# Shaping a small binder against a MaoC family dehydratase

The binder covers a mixed surface on a MaoC family dehydratase from Pseudomonadota: a short acidic helix, the loop after it, neighbouring strands and a proline-rich tail.

Target sequence: MDADTVLEPRSLFFEDLAIGMSESLQRTVTDAAVRAFAEVSGDRNPIHLDADYAAGTLFKSRIAHGVFTASLISAVLGMRLPGPGVIYFSQTLNFRGPVRIGDVVHVRLEIAELMPEKCRARIACTCTVAGEVVLDGDAWVKVPSRLPKPDAPKPDAPKPGAPKA

The starting design is an 89-residue minibinder: GGLTPEELLEMNYKLMGGNAKIARVNLYIYLSANEKVLREYFSEMSIEDLKEAIEDIKEIIKKYPKAKETKKVLKIAEEVLKEKEKKQQ

This is the structural model for those sequences.
Amino acid sequence: MDADTVLEPRSLFFEDLAIGMSESLQRTVTDAAVRAFAEVSGDRNPIHLDADYAAGTLFKSRIAHGVFTASLISAVLGMRLPGPGVIYFSQTLNFRGPVRIGDVVHVRLEIAELMPEKCRARIACTCTVAGEVVLDGDAWVKVPSRLPKPDAPKPDAPKPGAPKA
Amino acid sequence: GGLTPEELLEMNYKLMGGNAKIARVNLYIYLSANEKVLREYFSEMSIEDLKEAIEDIKEIIKKYPKAKETKKVLKIAEEVLKEKEKKQQ
């Protein structure tokens, strides 16, 4: 049995981010988690909570709320990439397949675009179950900066191709 | 005081597990906060180094084709290369 990821908080500033930088988590979808999400959200649709009802649907068993799966993206953003200090202001979501009780969701976030003028990043988000994509989308975040915007390069600026040795 | 381009490159190189290509492209993206700064940075490169930078940027665009900011960096690099090649002739 694989262990769920325990996220330790770590804050990054904008200047710490790079295209291709990634972070992941693994989370098992439990009956308790789905019921807690239904309570918090108010979404008590029987497709999520009632096994007999769900058995009679196209899905044939209970499924997690699509947005429960999406909430795991928020965990990675808020805890690690970029972590505390982030302003999470936009999210697209494409629901590609069902997530069932007992499934293990793998969440991967990857920096896909940096906009240094406004210290914003676009983060490509992918959730998979058993190697199949069940959710994908893009998050836009604003990230605190530790630095002023860069000045014009000095005459002795290093050549491309560094660092060496 | 902020980080110099050299310090940003070194920091990014370490963060990306020693991938020098992606570290260099991330530096160009960071510098693009001010287009004049980025153009000056590319202008100080040799033609050979700038051509290598352009190929590195193109490779990153292949992987992240929706990234408008990275495409802007490519356009600026290509404009500077054209200017430098014209002056060489």

Every structure here is computed, and so is every verdict on binding; nothing is measured. Each variant is built on the current lead, the best design so far, and compared with it. Changes always refer to binder residues.

## The central helices and the strand-facing segment

What does L15N do in the first helix? It brings a predicted gain and becomes the current lead. Leucine only rests against target D16 and M21. Asparagine still touches M21 and hydrogen-bonds to the backbone of D16, so this spot appears to suit a side chain that can pair with the main chain.

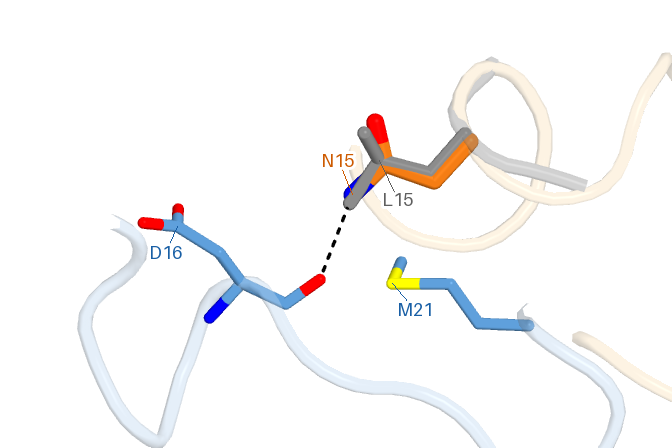
L15N beside target D16 and M21, with the old side chain gray, the new one orange and the target blue. Here and below, any dashes link polar atoms that lie close in one sampled model; the text goes by what most predictions agree on, which may be fewer bonds.

How does I29A/A33P/K66R fare? The predicted loss is large, and no reliable bound arrangement emerges. In the lead, binder I29 lies against target I19, L114 and P116, binder A33 meets P116, and binder K66 pairs with target D138. Alanine removes hydrophobic bulk and proline can distort the second helix, but this variant cannot separate the causes.

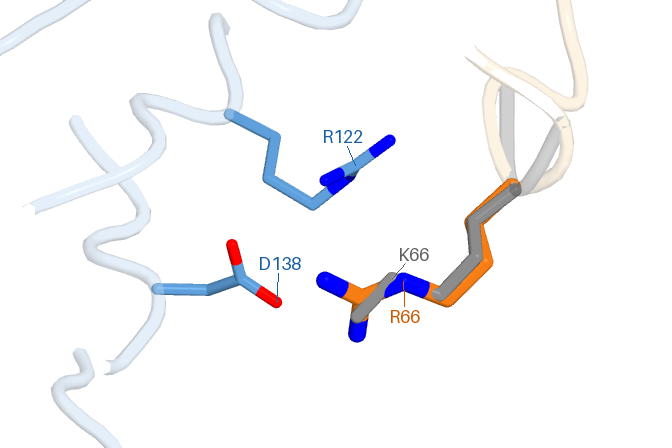
K66R overlaid on the lead's pose, near target R122 and D138.

What follows from E69T in the fifth helix? The modelled interface improves, and the change is kept. Both residues bond through their backbone to target E113 and touch L114 and M115. Threonine adds a hydrogen bond to the L114 backbone, probably because its short side chain holds a hydroxyl close to the strand.

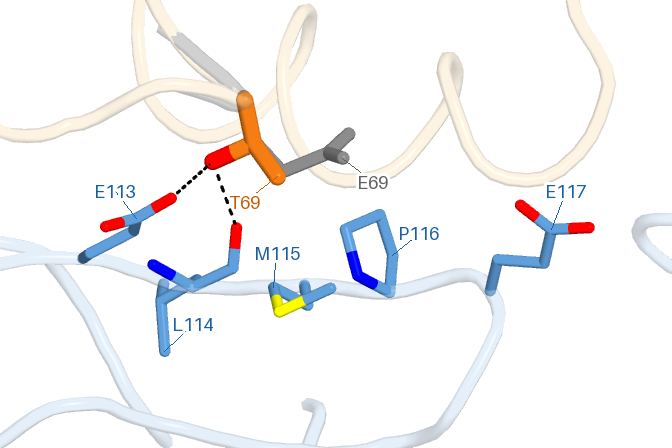
E69T alongside target E113, L114 and M115.

How does M11Y/Y30K/Y64D compare? It is a poorer predicted binder and is set aside. New polar contacts form: binder Y11 with target D16 and R146, K30 with the target's E15 and L17 backbone, and D64 with target R122. However, the Y64 ring no longer covers target I19, E110 and A112, the binder shifts, and its N15 and M16 leave target M21. Lost packing may outweigh the new bonds.

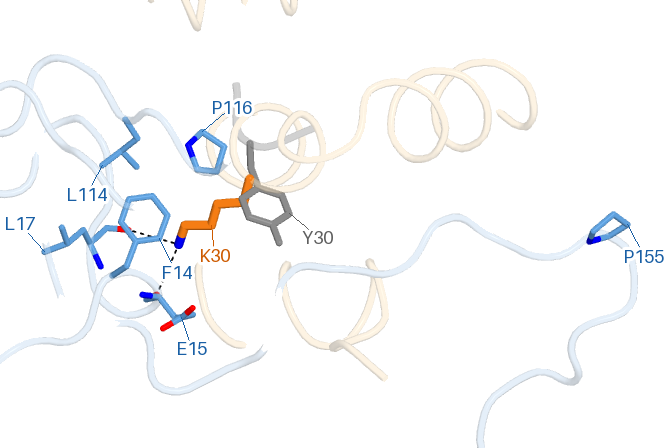
Y30K near target F14, E15 and L17.

## The first helix and the loop before it

What is the effect of N15G? The variant ranks worse, so asparagine stays. Glycine keeps neither the bond to the target's D16 backbone nor the contact with M21. Since asparagine outranks both leucine and glycine, the combination of bonding and packing seems to matter.

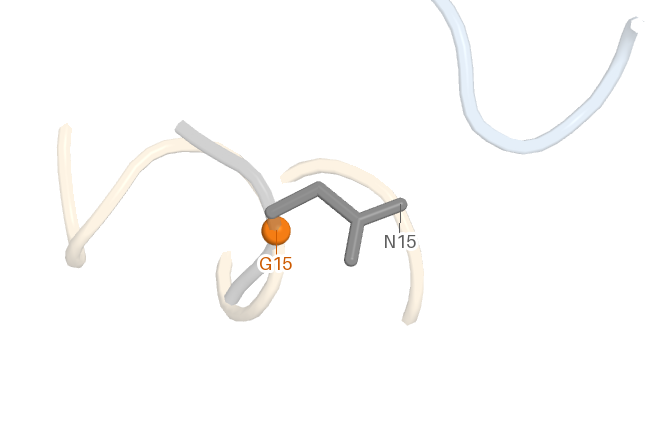
N15G, with the earlier binder overlaid on the new pose and no target residue near enough to draw.

Where does L3T/N12S/M16E rank? Below the lead, with a predicted loss. The binder moves, its position 3 trades target E15 for L147, and S12 only grazes target A18. Binder M16 spans target A18, G20 and M21, whereas glutamate reaches A18 alone. Putting charge on this nonpolar patch is a plausible cost, though it is not tested separately.

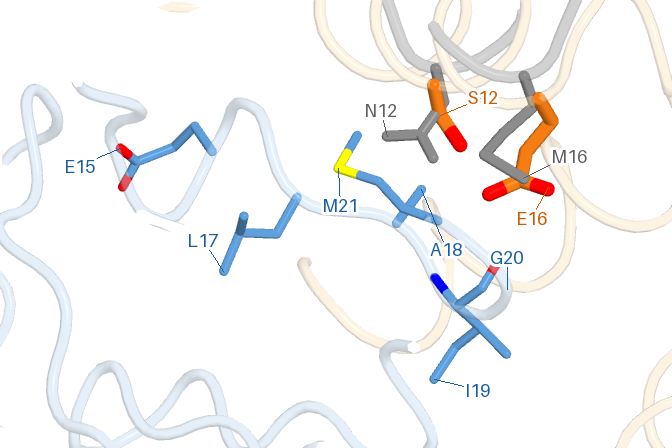
M16E and N12S along target residues L17 to M21.

What comes of E6S? Predicted binding is essentially unchanged, and the lead stands. The glutamate has no lasting target contact, while serine bonds to target D156 through both backbone and side chain, and the binder shifts. The contacts do not explain why these bonds bring no benefit.

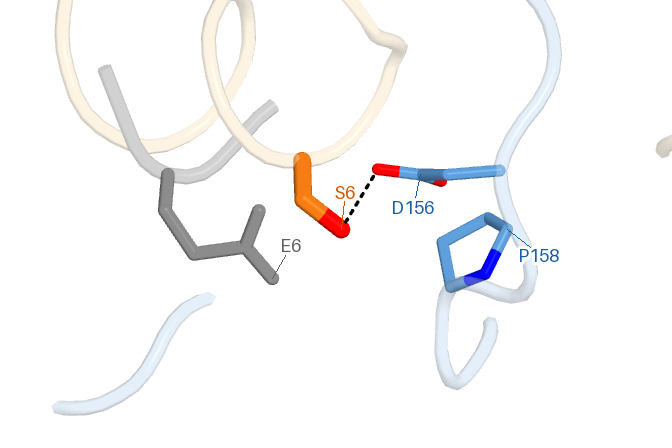
E6S near target D156 and P158.

## Around the target loop and strands

How does N26W/N34H/A67Q turn out? It is expected to be a far weaker binder, and the model cannot place it with confidence. In the lead, binder N26 touches target A18 and bonds to the I19 backbone, binder A67 sits against target E113, and binder N34 makes no stable contact. Larger side chains might crowd the two contact sites, but no single change can be blamed.

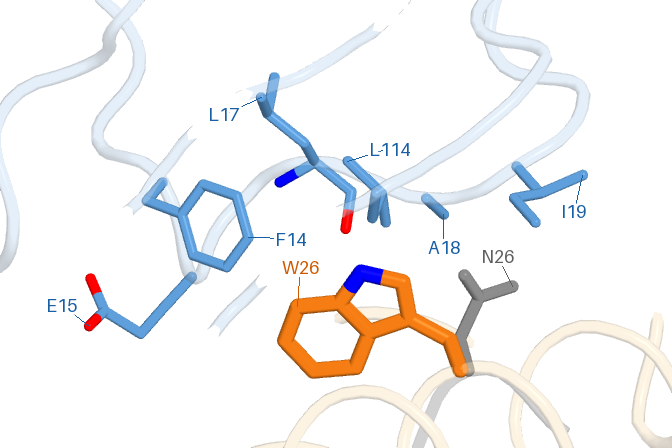
N26W overlaid on the lead's pose, near target L17, A18 and I19.

What about N12H in the first helix? This is a better predicted binder and takes over as the current lead. Asparagine merely brushes target E15, L17 and A18. Histidine bonds to the backbone of E15 and L17 and packs against A18, so its polar ring apparently fills a gap. The gain comes even though binder T69 stops packing against target L114.

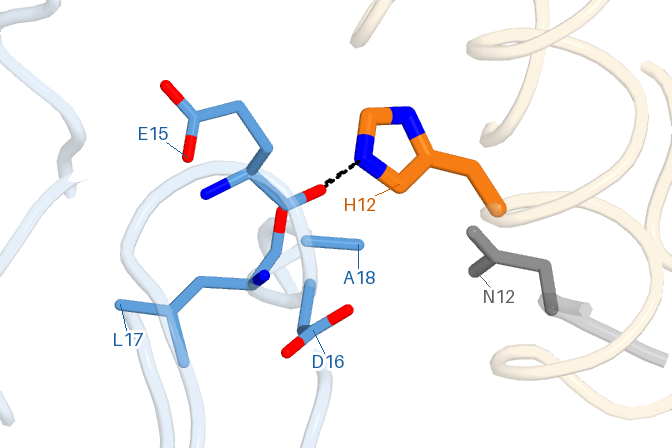
H12, introduced by N12H, beside target E15, L17 and A18.

What does K66R do alone? It ranks level with the lead and is not adopted. Arginine, like lysine in this loop, forms a salt bridge with target D138 while lying against the like-charged R122. That tolerance points to I29A, A33P or both as the likelier cause of the earlier loss.

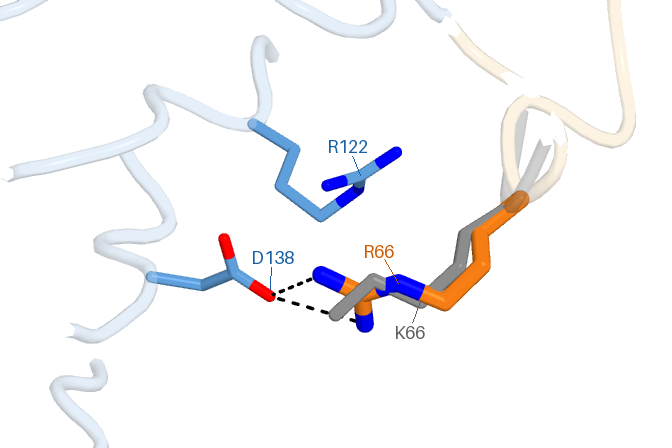
K66R near target R122 and D138.

How is N26K/E40Q/M45W judged? The modelled interface deteriorates sharply, leaving no dependable pose. In the lead, binder N26 nestles against target A18 and I19 and bonds to the I19 backbone, binder E40 touches target P155, and binder M45 has no persistent contact. Position 26 is again a suspect, though again it changes in company.

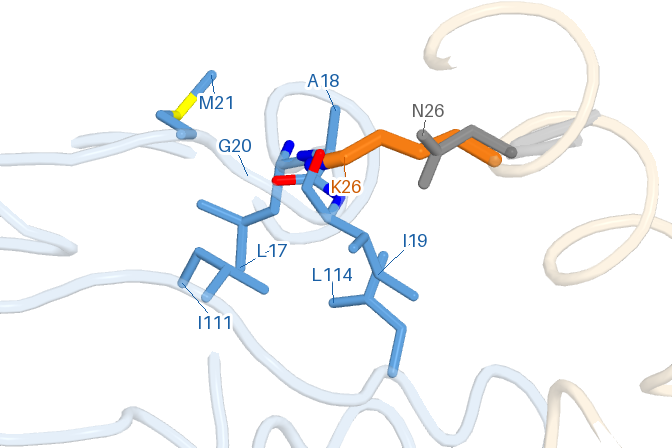
N26K overlaid on the lead's pose, near target A18, I19 and L114.

## The binder's ends and the second helix

What happens with L3M in the opening loop? There is no appreciable predicted difference, so leucine remains. Methionine gives up target E15 and only skims L147, while binder T69 regains its packing against target L114. Leucine's contact here seems to contribute little.

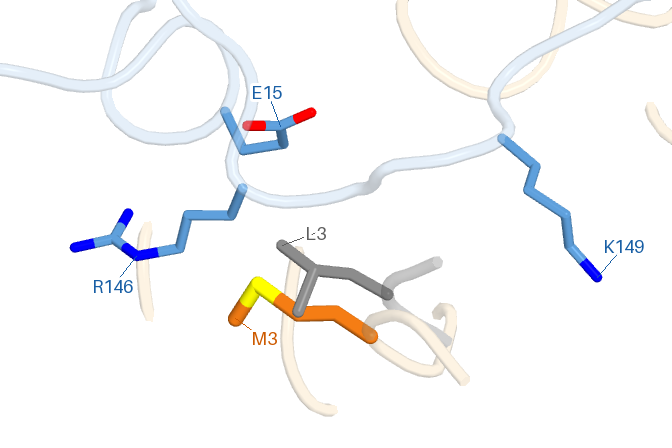
L3M near target E15, R146 and K149.

And A67R, in the loop before the fifth helix? A large predicted loss follows, with no credible placement on the target. Alanine fits against target E113, which binder K68 and T69 hold through their backbone. Arginine could in principle pair with that glutamate, but its bulk probably prevents this close approach, and nearby target R122 may repel it.

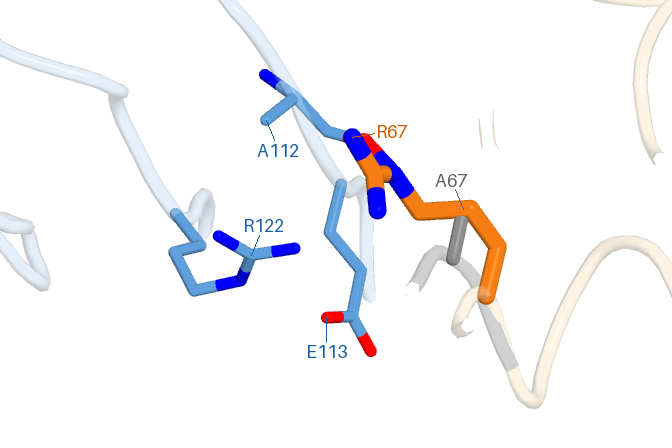
A67R near target A112, E113 and R122.

What does P5S/E6S/I22L yield? It is expected to be a stronger binder and becomes the current lead. Binder P5 only touches target P153, whereas S5 pairs backbone to backbone with target K154 and bonds to D156. Binder S6 and T4 also bond to D156, and binder L3 joins the K154 backbone. Position 22, in the second helix, stays marginal. Since E6S alone is neutral on an earlier lead, P5S may organize this network, but it is never isolated from I22L.

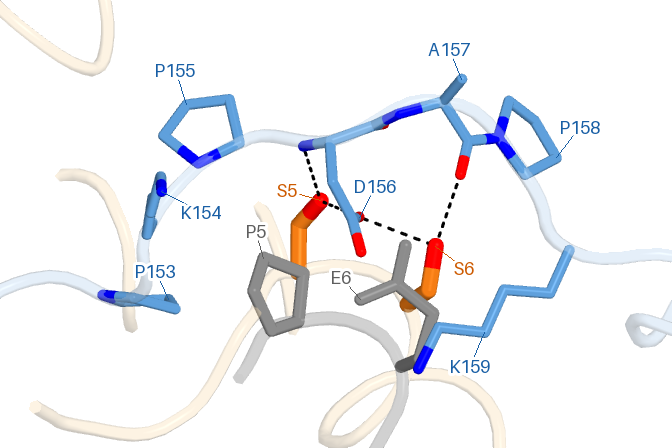
P5S and E6S along target residues P153 to K159.

How does S5V/E10V/I29Y rank? Far worse, so the lead is retained. Binder V5 keeps the backbone link to target K154 but loses the bonds to D156. Binder Y29 still touches target I19 but not P116, and binder A33 and V37 lose target E117 and P155. New contacts farther along the tail, including binder V10 with target A162, apparently fail to compensate.

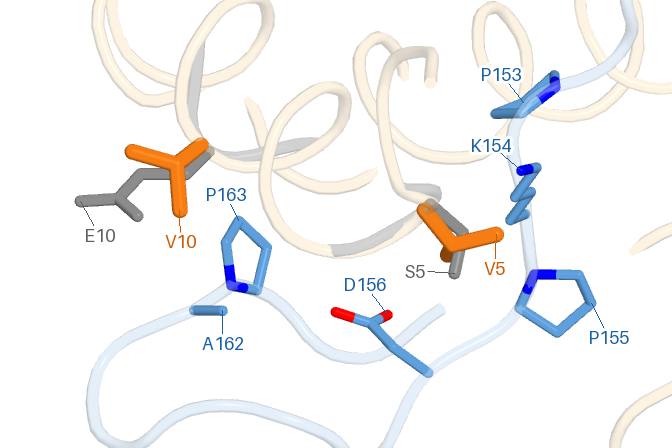
S5V and E10V near target K154, D156 and A162.

What is the result of N26R? The predicted loss is severe, and the binder's position becomes uncertain. Asparagine fits against target A18 and I19 while bonding to the I19 backbone. A long, charged side chain probably lacks room there, a reading consistent with the variants carrying tryptophan or lysine.

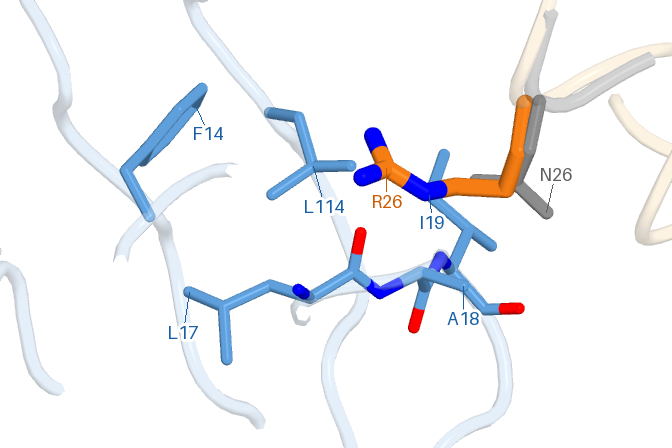
N26R overlaid on the lead's pose, near target A18, I19 and L114.

## What this target wants

The best design carries P5S/E6S/N12H/L15N/I22L/E69T. It ranks far better than the start, and its interface is predicted with confidence.

Final sequence: GGLTSSELLEMHYKNMGGNAKLARVNLYIYLSANEKVLREYFSEMSIEDLKEAIEDIKEIIKKYPKAKTTKKVLKIAEEVLKEKEKKQQ

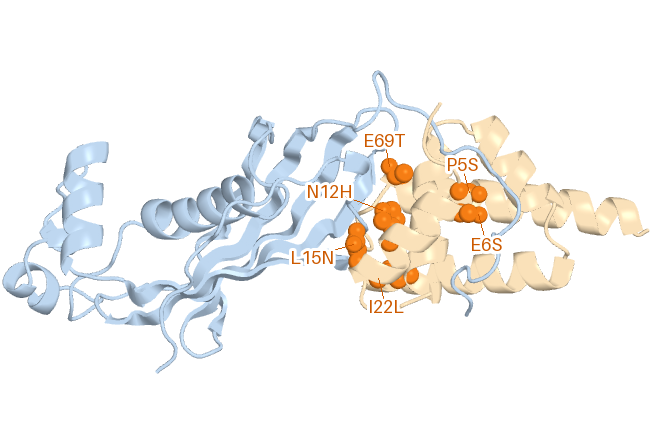
The final complex, with the target pale blue, the binder pale orange and the changed side chains as orange spheres.

The predictions favor polar side chains that reach the target's backbone: binder H12 and N15 along target E15 to L17, binder N26 at target I19, and binder T69 at target L114. They also favor a small residue at binder position 67, where the chain runs close to target E113.

With support only from combined changes, they favor serines at binder positions 5 and 6 facing target D156, hydrophobic packing from binder M16 and I29, and tyrosines at 30 and 64. Lysine and arginine serve equally at binder position 66, opposite target D138.

They argue against bulky, charged residues at binder positions 26 and 67, glycine at 15 and, less certainly, proline in the second helix. Extra hydrogen bonds do not guarantee a predicted gain, particularly when existing packing is given up.